# Side-chain substitutions in a minibinder against a DUF3858 domain-containing protein

The binder covered a surface of strands, helices and connecting loops on a DUF3858 domain-containing protein from Cytophagales. In the starting model, strands of the 77-residue minibinder paired with target strands, while its second helix lay across a largely aromatic patch. All structures were computed, and each substitution's effect was deduced from a prediction rather than measured.

Target sequence: MPTGYEVEELPKSAAITLPDNGGRFQYVVAPTAGGLQVVSRISFNKAAYSAEEYANLREFYSLIVAKHAERIVLKKKL

Starting binder: QFIRVHLTQADFERDAREEARAAGEEPDDDVLSYSAFAGLRPIVEAVFRRVVDASENGRPHEPEPIPLELTLDLNPN

Every round modified the template, meaning the best design up to that point, and was compared with it. Substitutions always refer to the binder.

## Round 1: E56R, P60K, L72R

Binder Glu56, ending the second helix, touched target Tyr54, and loop residue Pro60 touched target Ala47. Leu72, in the third strand, paired with target Leu36 and contacted its side chain and that of target Leu74.

With these substitutions, the binder was expected to bind far less tightly. Arg56 and Lys60 kept their partners, but Arg72 lost the pairing and only grazed target Leu36 and Gln37. A charge among leucines was a plausible cause, though it was not tested alone.

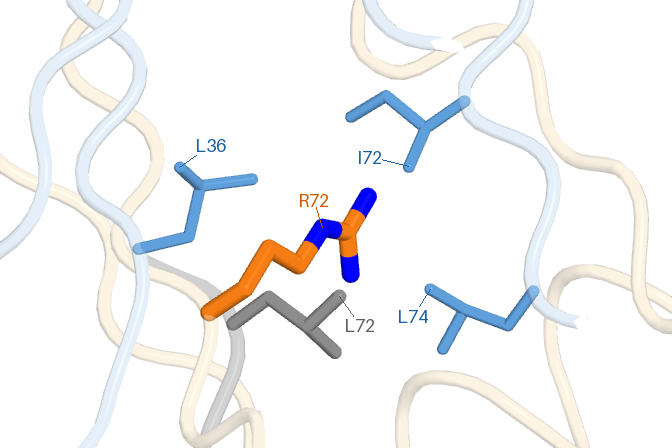
L72R beside target Leu36, Ile72 and Leu74, with the old side chain gray, the new one orange and target residues blue. Throughout, dashed lines are the polar contacts of just the one model drawn; the text follows the consensus of the predictions, so the two can differ.

## Round 2: D30E, L72A, D73K

Binder loop residue Asp30 made a backbone hydrogen bond with target Lys76. Leu72 lay against the target leucines, and Asp73 hardly reached target Gly34.

Here the substitutions lowered predicted binding. Glu30 kept its bond and Lys73 met target Gln37, but Ala72 paired with target Val38 instead of Leu36. Losing the leucine anchor may have let the strand slip.

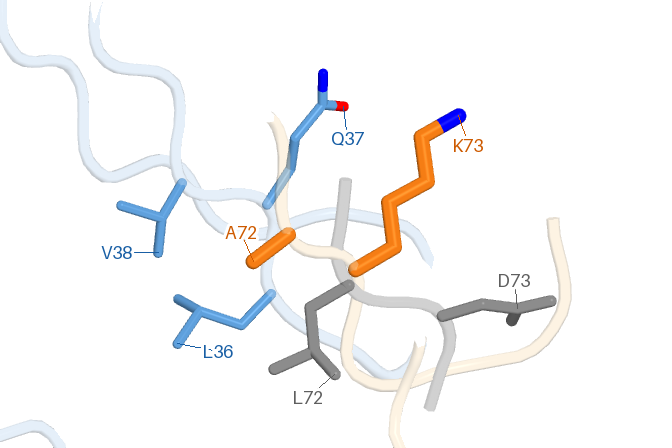
L72A and D73K near target Leu36, Gln37 and Val38, with the old binder superimposed on the new pose.

## Round 3: L32Q

Binder Leu32, in the second strand, rested on target Tyr5 and paired with the backbone of target Leu74.

Predicted binding with L32Q worsened. Both contacts survived, so they did not explain the decline; a polar amide may simply have suited the aromatic ring less well.

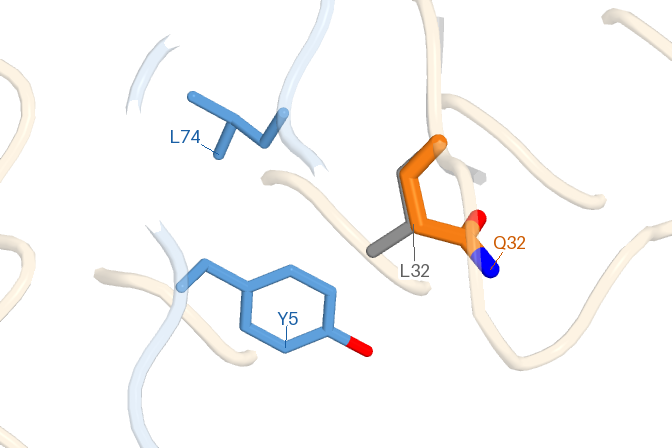
L32Q with target Tyr5 and Leu74.

## Round 4: F37Y

Binder Phe37, in the loop before the second helix, nestled among target Tyr27, Val38, Ser40 and His68.

The F37Y variant showed poorer predicted binding. The ring moved toward target Val65, His68 and Ala69, and the hydrogen bond from binder Arg41 to target Tyr61 disappeared. The original site probably accommodated the hydroxyl poorly.

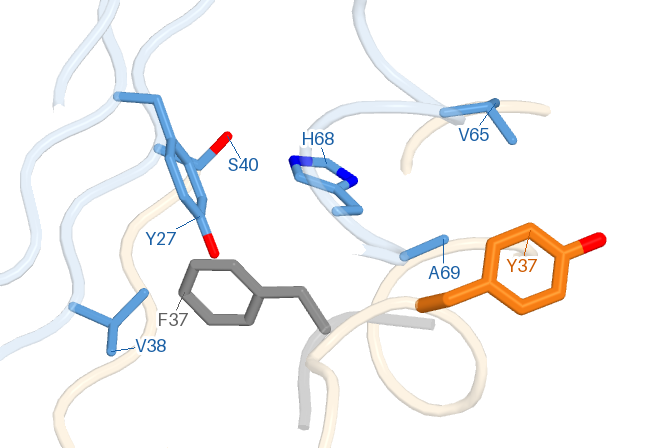
F37Y among target Tyr27, Val38, Ser40, Val65, His68 and Ala69.

## Round 5: D29S, S55G, E56D

Binder loop residue Asp29 hydrogen-bonded through its backbone to target Tyr5. In the second helix, Ser55 touched target Ala48 and Tyr49 and bonded to the latter's backbone, while Glu56 touched target Tyr54.

Owing to these substitutions, the modelled complex weakened greatly. Ser29 kept its bond and Asp56 bonded to target Tyr54, but Gly55 lost nearly all contact. Glycine lacks the hydroxyl and tends to destabilize helices, making it a likely but unisolated contributor.

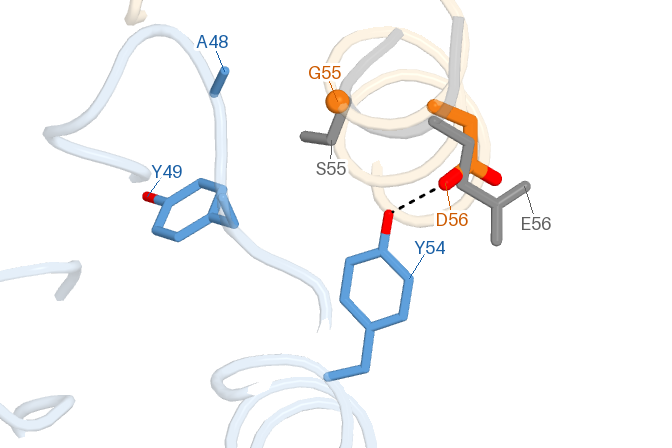
S55G and E56D with target Ala48, Tyr49 and Tyr54.

## Round 6: F12L, Y34H, L68D

Binder Phe12, in the first helix, touched target Ile72 and Leu74. Strand residues Tyr34 and Leu68 paired with target Ile72 and Ser40, respectively.

With these substitutions, the binder was expected to bind less tightly. Leu12 and His34 retained their contacts, but Asp68 had no stable partner. The pose shifted, and the binder's N-terminal residues now paired with target Ser40 and Ile42. Aspartate, a poor strand former, may have dislodged the third strand.

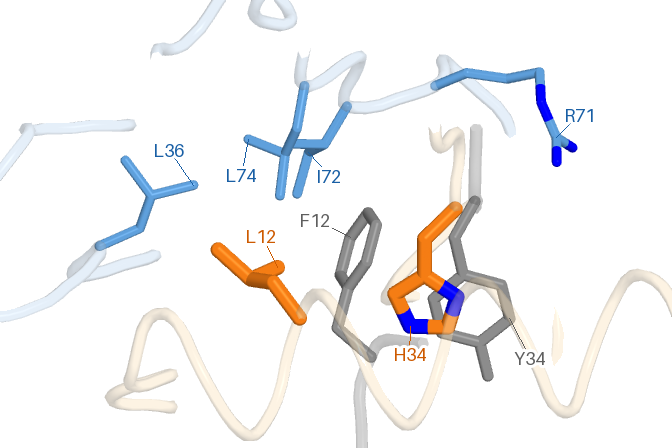
F12L and Y34H near target Leu36, Arg71, Ile72 and Leu74.

## Round 7: D30E, P65T, E69I

Binder Asp30 bonded to the backbone of target Lys76. In the third strand, Pro65 only brushed target Arg41, Ile42 and Ser43, while Glu69 hydrogen-bonded to target Gln37 and touched Val39.

Here the substitutions raised predicted binding, and the variant became the template. Glu30 kept the backbone bond, Thr65 contacted target Arg41 and hydrogen-bonded to Ser43, and Ile69 lay against target Gln37 and Val39. Threonine and isoleucine favor strands and may have firmed the pairing, although no substitution could be credited individually.

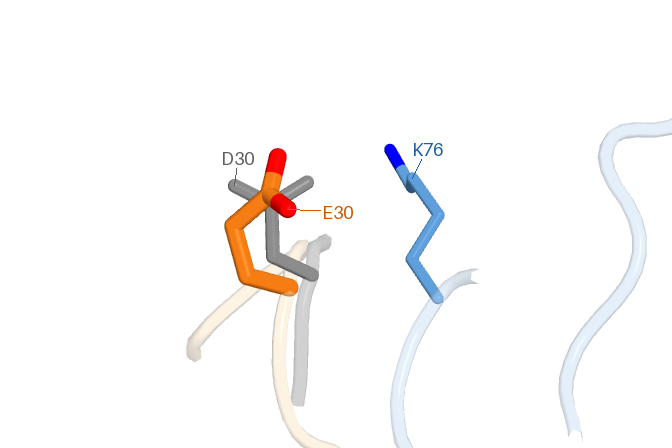
D30E beside target Lys76.

## Round 8: F48Y

Binder Phe48, in the second helix, now sat against target Leu57, Arg58 and Tyr61.

Predicted binding with F48Y improved, and the substitution was carried forward. Tyr48 kept those neighbors and also reached target Phe44. The ring presumably preserved nonpolar packing, while the hydroxyl may have suited the polar surroundings of the arginine.

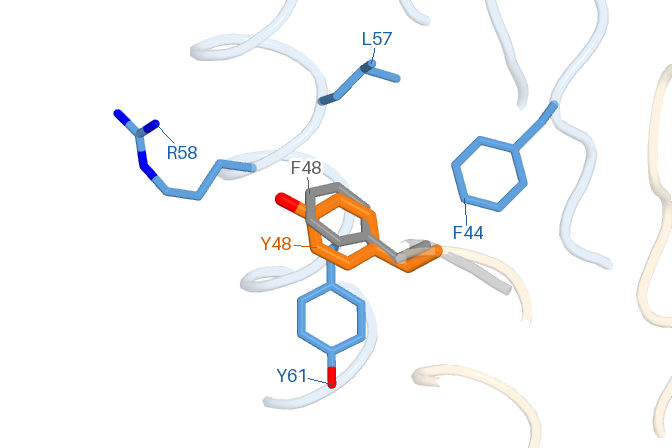
F48Y with target Phe44, Leu57, Arg58 and Tyr61.

## Round 9: S35F

Binder Ser35, in the loop after the second strand, touched target Ala69 and hydrogen-bonded to its backbone.

The S35F variant showed poorer predicted binding. Phe35 contacted target Ala69 and Arg71, but the serine's bond vanished, as did the backbone bond between binder Ala38 and target His68. The ring may have crowded the loop.

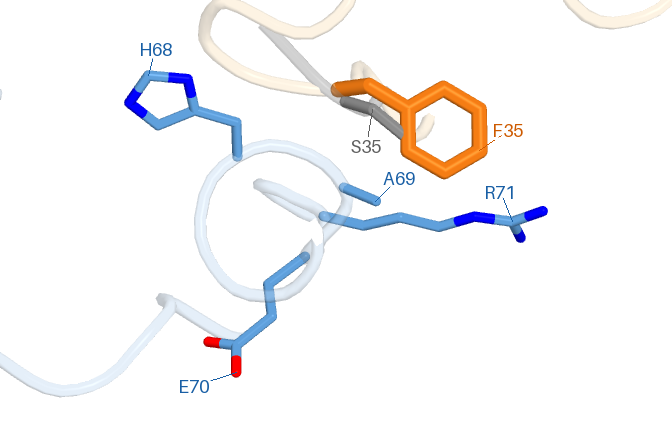
S35F beside target His68, Ala69, Glu70 and Arg71.

## Round 10: V51I

Binder Val51, in the second helix, touched target Phe44 and Tyr49.

With V51I, the modelled complex stayed about as strong as before, and valine was retained. Isoleucine met the same rings, suggesting room for its extra carbon but little benefit.

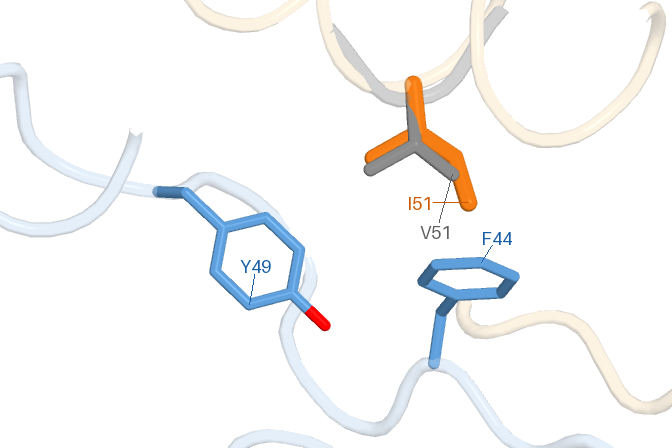
V51I with target Phe44 and Tyr49.

## Round 11: S35P

The template still had Ser35 against target Ala69, bonded to its backbone.

With S35P, the binder was expected to bind more tightly, and this variant became the template. Pro35 gave up the hydrogen bond but touched target Ala69 and Arg71. The backbone of binder Ser33 bonded to target Arg71, and binder Phe37 moved from target Tyr27 to Ile72. Since phenylalanine had reached the same partners as proline, the gain probably came from a compact ring that stiffened the loop.

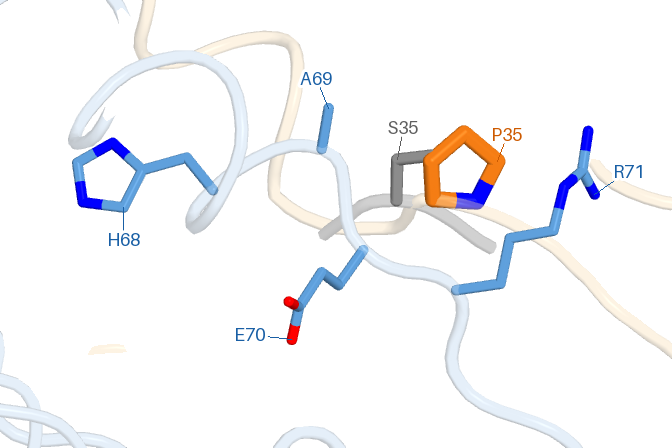
S35P beside target His68, Ala69, Glu70 and Arg71.

## Round 12: V51I

In the template containing Pro35, binder Val51 still touched target Phe44 and Tyr49.

Here V51I kept predicted binding roughly steady and was not adopted. Its partners were again unchanged, so either branched side chain appeared adequate.

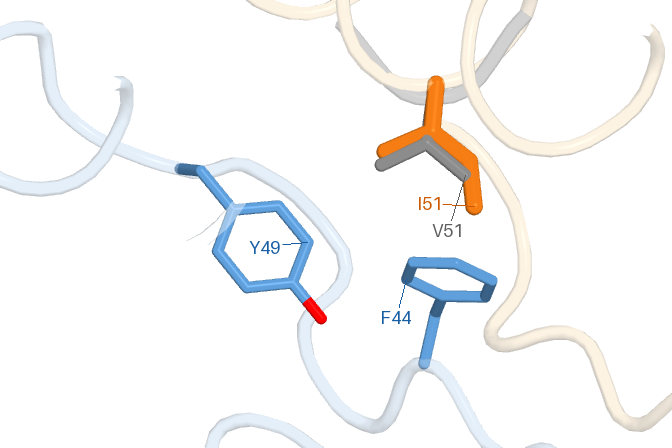
V51I with target Phe44 and Tyr49.

## Round 13: P63W

Binder Pro63, in the loop before the third strand, touched target Asn45.

Predicted binding with P63W worsened. Trp63 found no lasting partner, and distant contacts from binder Gln9 and Glu13 to target Tyr5 were lost. Proline may have helped position the strand, though the distant changes had no clear explanation.

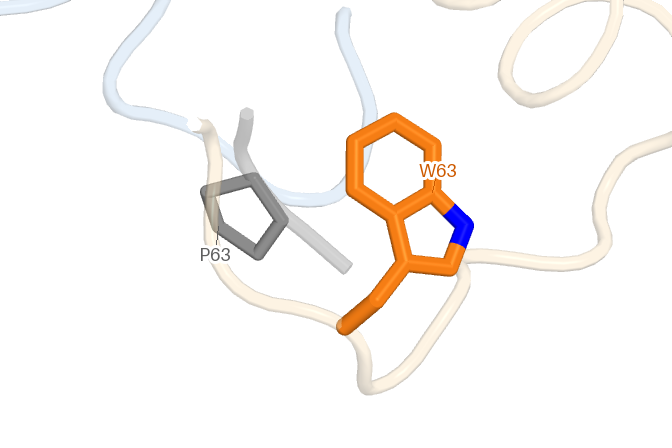
P63W, with the old binder superimposed on the new pose and no target residue near enough to draw.

## Round 14: P35W

Binder Pro35 lay against target Ala69 and Arg71.

The P35W variant showed much poorer predicted binding. Trp35 kept both partners and hydrogen-bonded to the Ala69 backbone, but target Arg71 lost its salt bridge with binder Glu19 and its bond to the backbone of binder Ser33. As with phenylalanine, bulk probably disturbed the surrounding interactions.

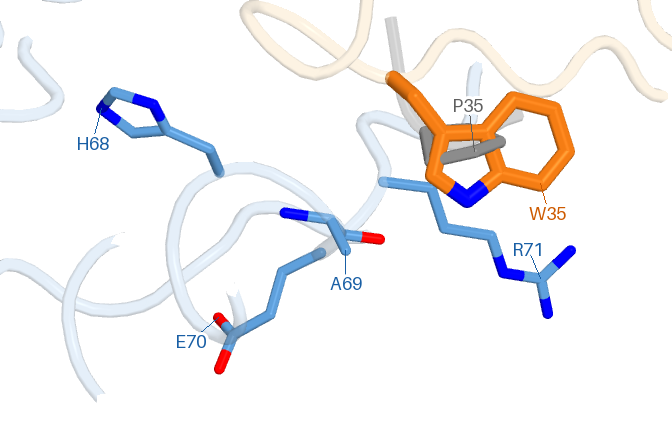
P35W beside target His68, Ala69, Glu70 and Arg71.

## Round 15: Y48K

Binder Tyr48 rested against target Leu57, Arg58 and Tyr61.

Owing to Y48K, the modelled complex weakened. Lys48 retained only target Tyr61. A slender, positively charged chain likely covered the patch less well than a ring and may have been repelled by target Arg58.

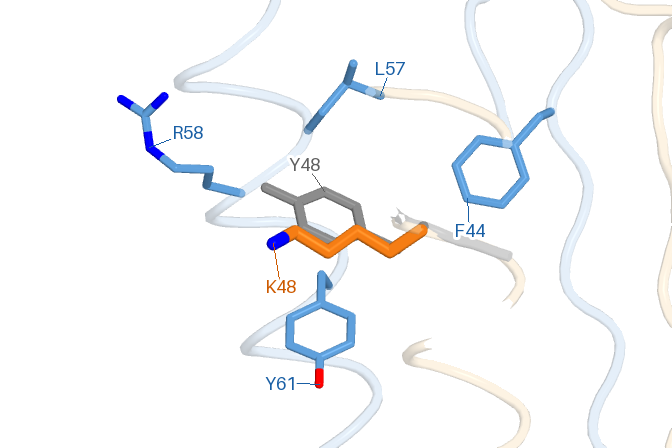
Y48K with target Phe44, Leu57, Arg58 and Tyr61.

## Round 16: A38K

Binder Ala38, at the start of the second helix, made a backbone bond with target His68 and touched Ala69.

With A38K, the binder was expected to bind less tightly. Lys38 only skimmed target His68, and binder Leu40 and Val44 lost contact with target His68 and Ile64, respectively. The longer side chain probably prevented a close approach of the helices.

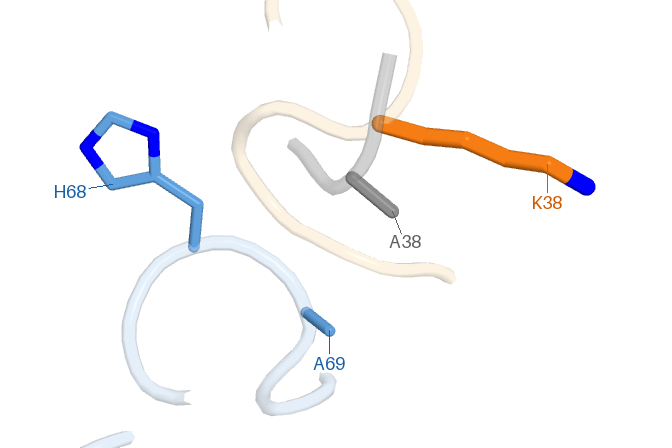
A38K near target His68 and Ala69.

## The final design

The best design came from round 11 and carried D30E, S35P, F48Y, P65T and E69I. Its interface was modelled with confidence, and its predicted binding was far better than that of the starting design.

Final binder: QFIRVHLTQADFERDAREEARAAGEEPDDEVLSYPAFAGLRPIVEAVYRRVVDASENGRPHEPETIPLILTLDLNPN

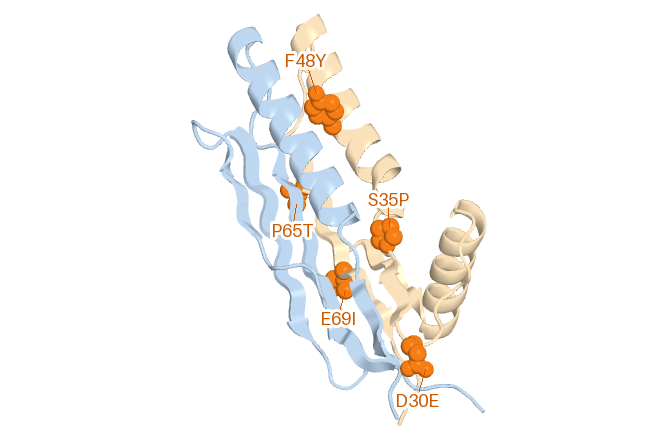
The final complex, with the target pale blue, the binder pale orange and side chains that differ from the start as orange spheres.

## What the predictions favored

The predictions favored backbone pairing along two target strands, Leu36 to Ile42 and Ile72 to Lys76. In the binder's third strand, the preferred combination was Thr65 and Ile69 with leucines at 68 and 72, although these positions were only varied alongside others. Near the other pairing, binder position 32 did better with leucine than glutamine against target Tyr5.

Against target Leu57, Arg58 and Tyr61, binder position 48 called for an aromatic ring, preferably tyrosine. Valine or isoleucine served at binder position 51, beside target Phe44 and Tyr49. Near target His68 to Arg71, the models preferred compact binder residues, Pro35 and Ala38, with phenylalanine rather than tyrosine at 37.

The predictions disfavored large aromatics at binder positions 35 and 63 and lysine at 38 or 48. Less certainly, they also argued against glycine at 55, aspartate at 68, and arginine or alanine at 72.